# Substitutions in a minibinder against bacterial cytidine deaminase

A tryptophan lying among prolines and small aliphatic residues marked the site on the target, bacterial cytidine deaminase, where a 93-residue minibinder was modelled. All structures here, and all gains, losses and neutral effects, were computational estimates rather than measurements.

Target sequence: MTEVVVPDVLLGLARQARENAYAPYSRFLVGAALVTRDGRQFTGCNVENASYGLCNCAERTALFAAVAAGCRPGDFAAIAVIGDTPSPISPCGACRQVMSELCDDTMPVWLGNLTGAVQETTVQTLLPGSFRLAG

Starting binder: GVKVKVDEDKGIIEIRFKDRKHGFAFIRNDRGRFFTIRIHDDKLLLHYLNKNKDIKEDIVIDLKKHDKVVIDLDDDVKIDVDAKKNVVRIKIN

Computed backbone of the complex, before any changes:
Amino acid sequence: MTEVVVPDVLLGLARQARENAYAPYSRFLVGAALVTRDGRQFTGCNVENASYGLCNCAERTALFAAVAAGCRPGDFAAIAVIGDTPSPISPCGACRQVMSELCDDTMPVWLGNLTGAVQETTVQTLLPGSFRLAG
Amino acid sequence: GVKVKVDEDKGIIEIRFKDRKHGFAFIRNDRGRFFTIRIHDDKLLLHYLNKNKDIKEDIVIDLKKHDKVVIDLDDDVKIDVDAKKNVVRIKIN
Repeated sequence: MTEVVVPDVLLGLARQARENAYAPYSRFLVGAALVTRDGRQFTGCNVENASYGLCNCAERTALFAAVAAGCRPGDFAAIAVIGDTPSPISPCGACRQVMSELCDDTMPVWLGNLTGAVQETTVQTLLPGSFRLAG
Repeated sequence: GVKVKVDEDKGIIEIRFKDRKHGFAFIRNDRGRFFTIRIHDDKLLLHYLNKNKDIKEDIVIDLKKHDKVVIDLDDDVKIDVDAKKNVVRIKIN
């Protein structure tokens, strides 16, 4: 039996995850879905806090869950992010920096909205010249 | 922008991309084979993993320089790329 994941499948998982968002302050719900090169899947949604510095975005939620499950930089094949925006959602700067830390520069990122608009981009395109420390 | 057809009886997976700018498919069979196939700016990027044989391959094909490419990945897996038709075909025996 063959399993296939295409952008629409990953965006659909992100859309389902968005429904779980905890966003009482902004009422802006975001979902994310991540697939690894060996087929593991992780989802995330934004979780707000009354202290803004403690808010966590959907992308970081998915990536942190993956790392907690044992994933490491180089394991990620693609991520999709979806929100209720007029055009495809735009990740915030913190999420771009975290993706740059954990994901390959060329990893595809699909940004969607609830009306079916999709933008494909890459980690490098979202944060060109990102800061990195040699390990 | 991708359509995938699977013929389980023949072991053929056909991936058709809309164009050579953007494309993605991740494919897993039930024997520990994983394919990440991506088109970005006229390049095809293929990541192949066979966990049962401990095989990992990364292949980049410039679709502006090659009309057709055939890749043998292991004893049972062949990939046929047709750049003019924007088609990748995986044959698993």

In the starting design, the first incumbent, binder strand 3 paired with the target's N-terminal strand through backbone hydrogen bonds from Phe26 to target Val5 and from Arg28 to target Glu3. Binder Phe24 rested on the target's Pro7, Ala78, Pro108 and Trp110, while strands 4 and 5 covered the target's Arg37–Gly39 turn.

## Step 1: E8G, F24M and F26L

Together, E8G, F24M and F26L greatly decreased the binder's predicted affinity. Binder loop residue Glu8 had hydrogen-bonded to target Thr2, and the two phenylalanines had covered the target's Trp110 patch and Val5. The variant could not be placed reliably, and the loss could not be assigned to any one substitution. The starting design was retained.

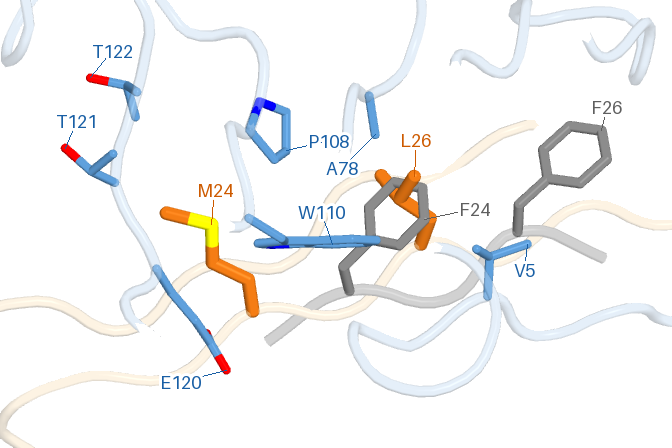
F26L and F24M near target Val5, Pro108 and Trp110, with old side chains gray, new ones orange and target residues blue. Each close-up shows one of several predicted models, with close polar atoms joined by dashes; the text counts only contacts that most of the models share.

## Step 2: R28K

Relative to the incumbent, R28K improved predicted binding and was carried forward. On strand 3, Lys28 kept the backbone bond to target Glu3 but lacked arginine's packing and salt bridge there. Binder Asp30 also lost its backbone pairing with target Met1. These losses did not explain the improvement.

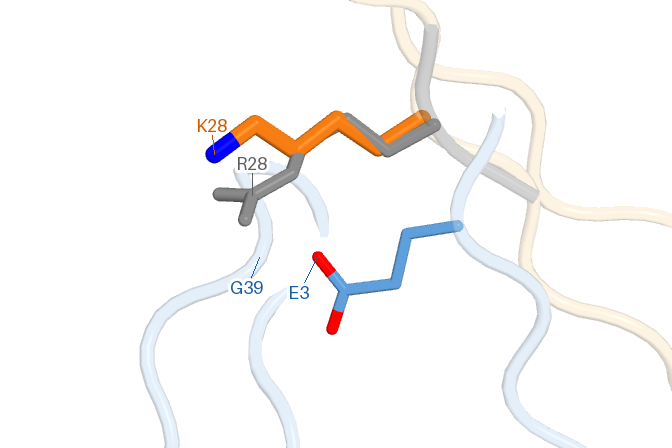
R28K beside target Glu3 and Gly39.

## Step 3: F26L

With F26L, the complex was predicted to form more readily, and this variant became the incumbent. Leu26 preserved the strand pairing and the packing against target Val5 and Arg37, giving up Val35 and Gly39. Binder Ile27, Lys28 and Lys51 gained packing against target Val4, Glu3 and Asp38, respectively. The smaller side chain may have let its neighbours settle closer.

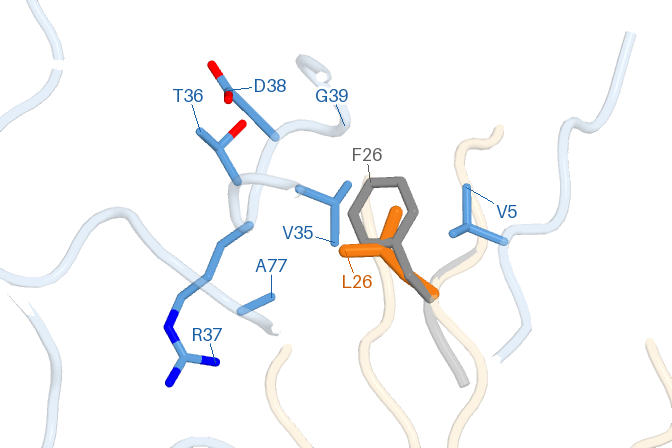
F26L among target Val5, Val35, Arg37 and Gly39.

## Step 4: K28F

The K28F substitution sharply decreased computed affinity and was dropped. Lys28 had lain against target Glu3 and bonded to its backbone; with phenylalanine, no dependable arrangement emerged. A bulky, uncharged ring was probably a poor partner for that acidic residue.

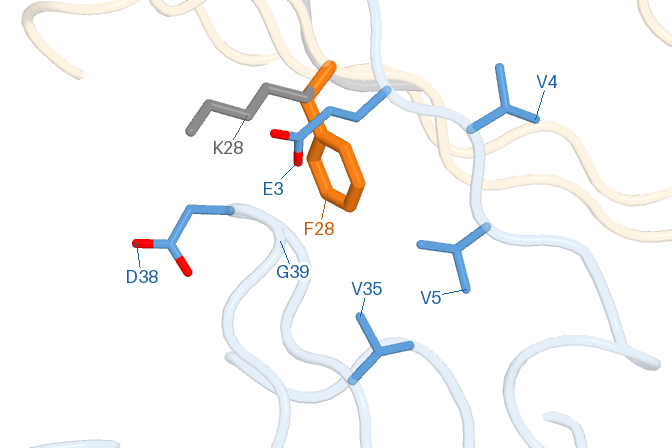
K28F laid onto the earlier design's pose, near target Glu3, Val5 and Asp38.

## Step 5: F34K

What F34K did to predicted binding was reduce it, so Phe34 stayed. Either side chain reached target Asp38 from strand 4, but lysine formed no salt bridge with it. Binder Leu49 and Lys51 lost their packing there, and Ile27 left target Val4. Despite gains elsewhere, including a salt bridge from Lys28 to target Glu3, the ring seemed to support the surrounding packing better.

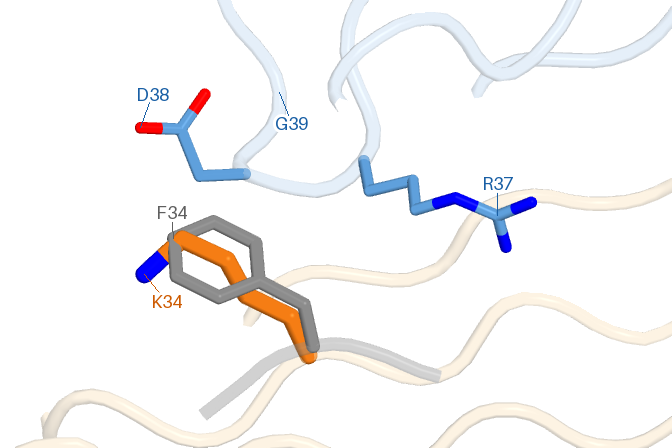
F34K beside target Arg37, Asp38 and Gly39.

## Step 6: K51R

After K51R, the complex was expected to form about as readily, and the incumbent kept Lys51. From this binder loop, both residues lay against target Asp38 and formed a salt bridge with it, suggesting that either positive group could serve.

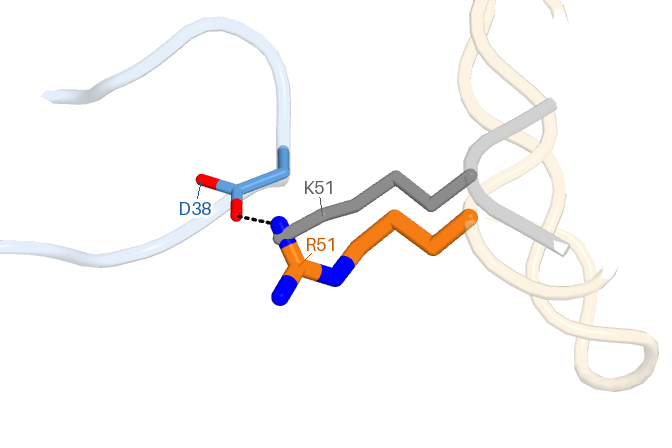
K51R next to target Asp38.

## Step 7: I13N, K28R and L49F

Combining I13N, K28R and L49F strongly decreased predicted affinity, and none was kept. Binder position 13, on strand 2, still only grazed target Thr2, and position 49, on strand 5, still met target Asp38. Arg28 traded packing for a salt bridge with target Glu3. Binder Glu8 lost a hydrogen bond to target Thr2, while Ile27 and Lys51 lost packing. Reversing step 2 may have contributed, but its share was not isolated.

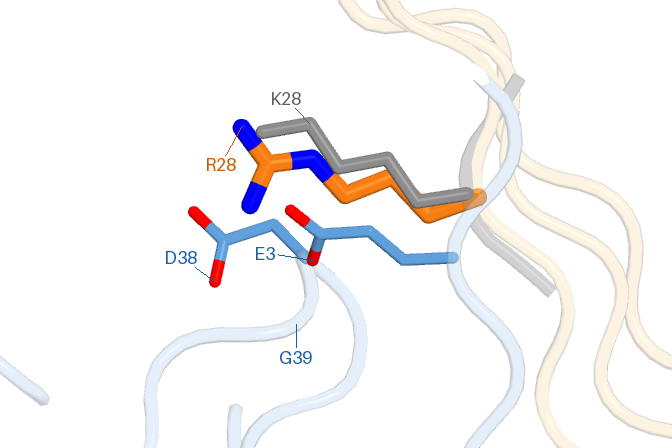
K28R near target Glu3, Asp38 and Gly39.

## Step 8: F24D, L26V and R38Y

Against the incumbent, the variant with F24D, L26V and R38Y showed far weaker modelled binding and was discarded. It had no trustworthy placement. Binder Phe24 had covered the target's Trp110 patch, Leu26 had met target Val5, and Arg38 had formed a salt bridge from strand 4 to target Glu120. Putting a carboxylate on a nonpolar patch was plausibly costly, although the other substitutions could also have been responsible.

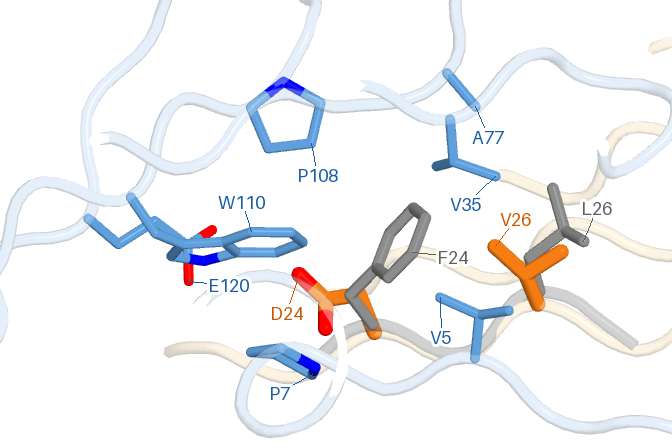
L26V and F24D laid onto the earlier design's pose, near target Val5, Pro7, Pro108 and Trp110.

## Step 9: A25F

With A25F, the complex was predicted to form far less readily, so alanine remained. Ala25, within the pairing strand, had only brushed target Val5 and Val6, and the variant's position on the target was uncertain. There may have been no room for a ring, either at the interface or within the binder's fold.

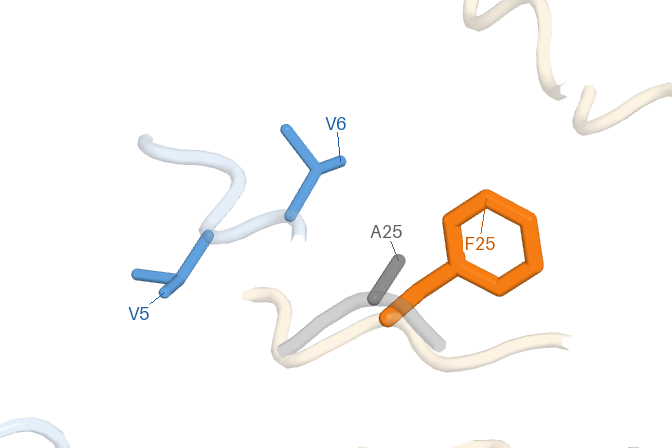
A25F beside target Val5 and Val6.

## Step 10: K28D

Within the binder, K28D greatly decreased expected affinity and was not retained. Asp28 lost the backbone bond and packing with target Glu3, and merely skimmed target Met1 and Thr2. The binder shifted, gaining contacts with target Val118 and Glu120 while its Val6 and Glu8 lost their hold on Thr2. Repulsion between Asp28 and target Glu3 likely disturbed the strand pairing.

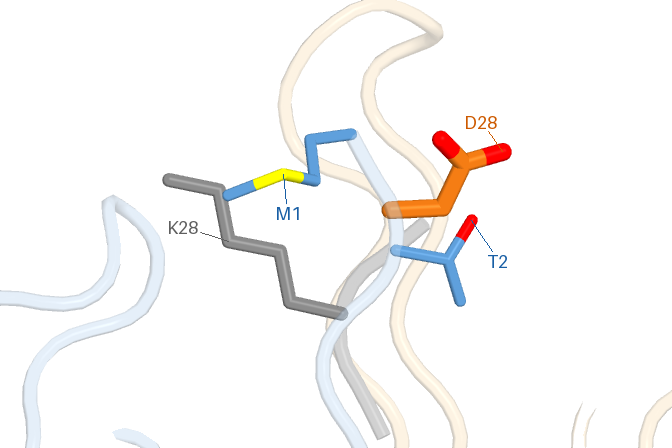
K28D near target Met1 and Thr2, with the old binder laid onto the new pose.

## Step 11: L26Y

The effect of L26Y on predicted binding was a large reduction, leaving Leu26 in place. Tyrosine kept leucine's contacts, added packing against target Val35 and Gly39, and hydrogen-bonded to the backbone of target Arg37 and Gly39. However, binder Ile27 lost target Val4. As with phenylalanine, an aromatic ring here seemed to gain its own contacts at a neighbour's expense.

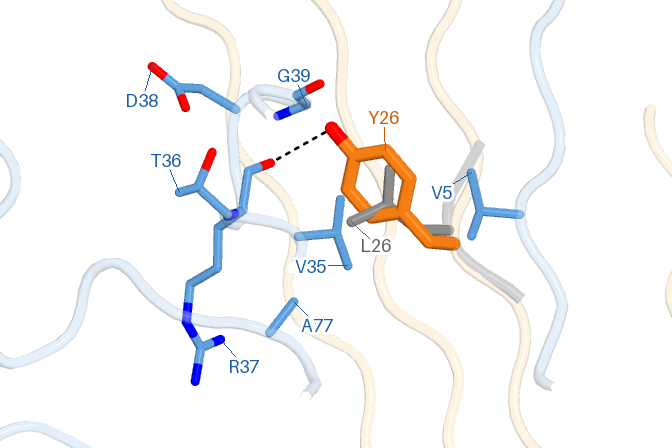
L26Y among target Val5, Val35, Arg37 and Gly39.

## Step 12: F34H

When the binder carried F34H, its complex was computed to form less readily, and the incumbent stood. His34 still met target Asp38. Binder Val2 and Asp30 gained contacts, but Ile27 and Lys28 lost packing along the target's N-terminal strand. Alongside F34K, this suggested that position 34 preferred a nonpolar side chain, even beside an aspartate.

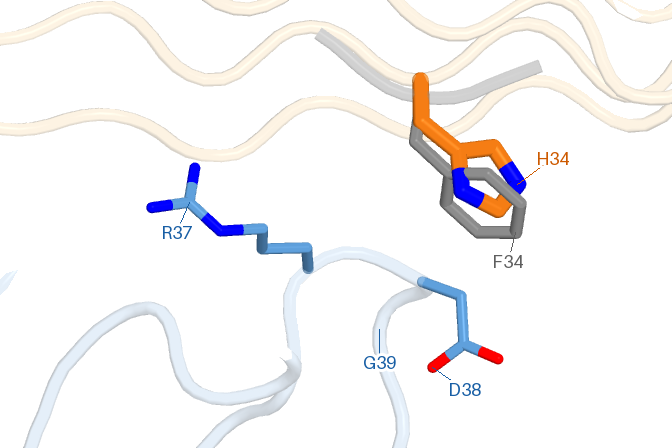
F34H beside target Arg37, Asp38 and Gly39.

## Step 13: F34Q, R38H and H47Y

The set F34Q, R38H and H47Y decreased predicted affinity and was dropped. Gln34 added a hydrogen bond to the backbone of target Arg37, against which Tyr47 packed from strand 5 as histidine had. His38 still touched target Pro108 but lacked arginine's bonds to target Thr106 and Glu120. Binder Glu8, Leu26 and Ile27 also lost packing. Greater polarity at 34 or shorter reach at 38 could have mattered.

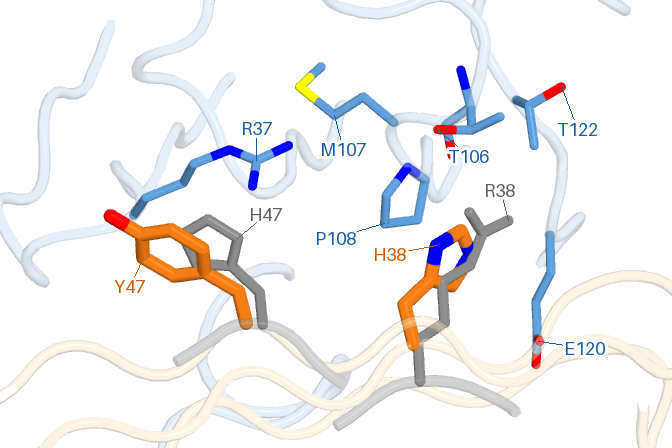
R38H and H47Y near target Arg37, Thr106, Pro108 and Glu120.

## Step 14: A25G

Compared with the incumbent, A25G severely reduced modelled binding and was not kept. Glycine grazed target Val5 and Val6 just as alanine had, so contacts offered no explanation. Glycine's flexibility may have destabilized strand 3, with alanine a compromise between that looseness and phenylalanine's bulk.

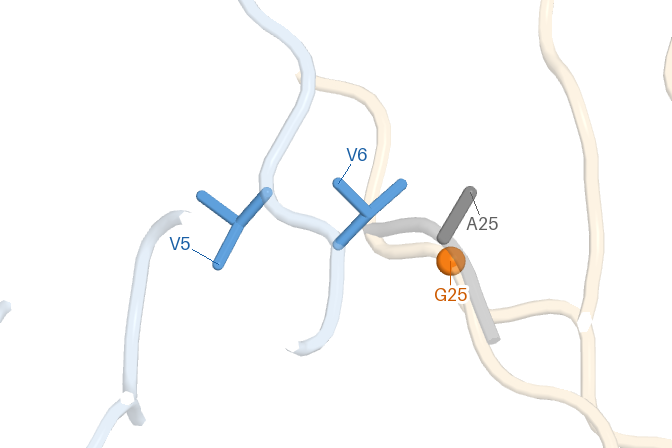
A25G beside target Val5 and Val6.

## Step 15: K5D, L45S and D54G

With K5D, L45S and D54G, the complex was predicted to form more readily, and all three were carried forward. These positions, on binder strands 1, 5 and 6, had no lasting target contact before or after. Elsewhere, binder Lys18 gained a salt bridge to target Glu120, and binder Val2 and His22 gained packing against target Val6 and Pro108, respectively. Arg38 lost its bond to target Thr106. The benefit was presumably indirect and could not be credited to one substitution.

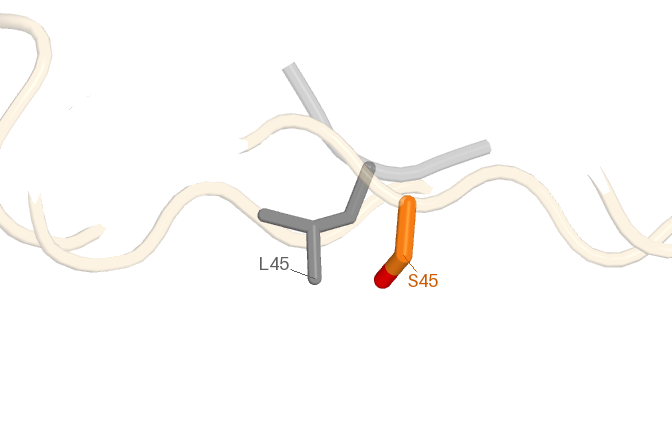
L45S, with no target residue close enough to be drawn.

## Step 16: V6I

The V6I substitution left the binder's predicted affinity essentially unaltered, and valine was retained. Both residues rested against target Thr2 from strand 1, so the extra carbon apparently added little. Binder Lys18 lost its salt bridge to target Glu120, hinting that this pair was dispensable.

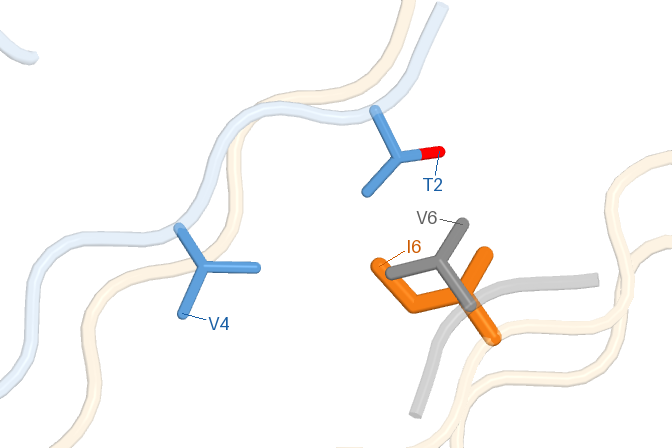
V6I near target Thr2 and Val4.

## The resulting design

The best design came from step 15 and carried K5D, F26L, R28K, L45S and D54G. Its predicted binding was far better than the starting design's, and its interface was modelled with confidence.

Final binder: GVKVDVDEDKGIIEIRFKDRKHGFALIKNDRGRFFTIRIHDDKLSLHYLNKNKGIKEDIVIDLKKHDKVVIDLDDDVKIDVDAKKNVVRIKIN

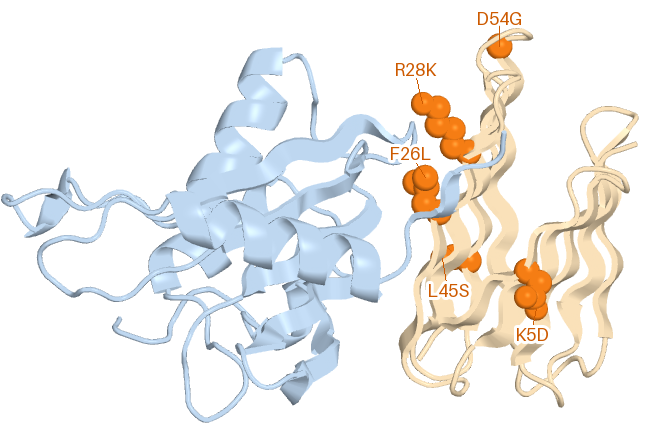
The whole final complex, with the target pale blue, the binder pale orange and side chains that differ from the start as orange spheres.

## What this target wanted from a binder

The predictions favored a binder strand paired with the backbone of target Glu3 and Val5. Along it, they preferred alanine at 25, leucine at 26 and lysine at 28. Phe24 covered the target's Trp110 patch, and Arg38 ended up in a salt bridge with target Asp104, though neither was substituted alone. Beside target Asp38, the models favored nonpolar Phe34 and accepted either lysine or arginine at binder position 51.

The binder residues to avoid, by these predictions, were glycine or phenylalanine at 25, aromatic rings at 26, aspartate or phenylalanine at 28, and polar replacements at 34. Extra contacts at one position were a poor guide when packing along the paired strands was lost.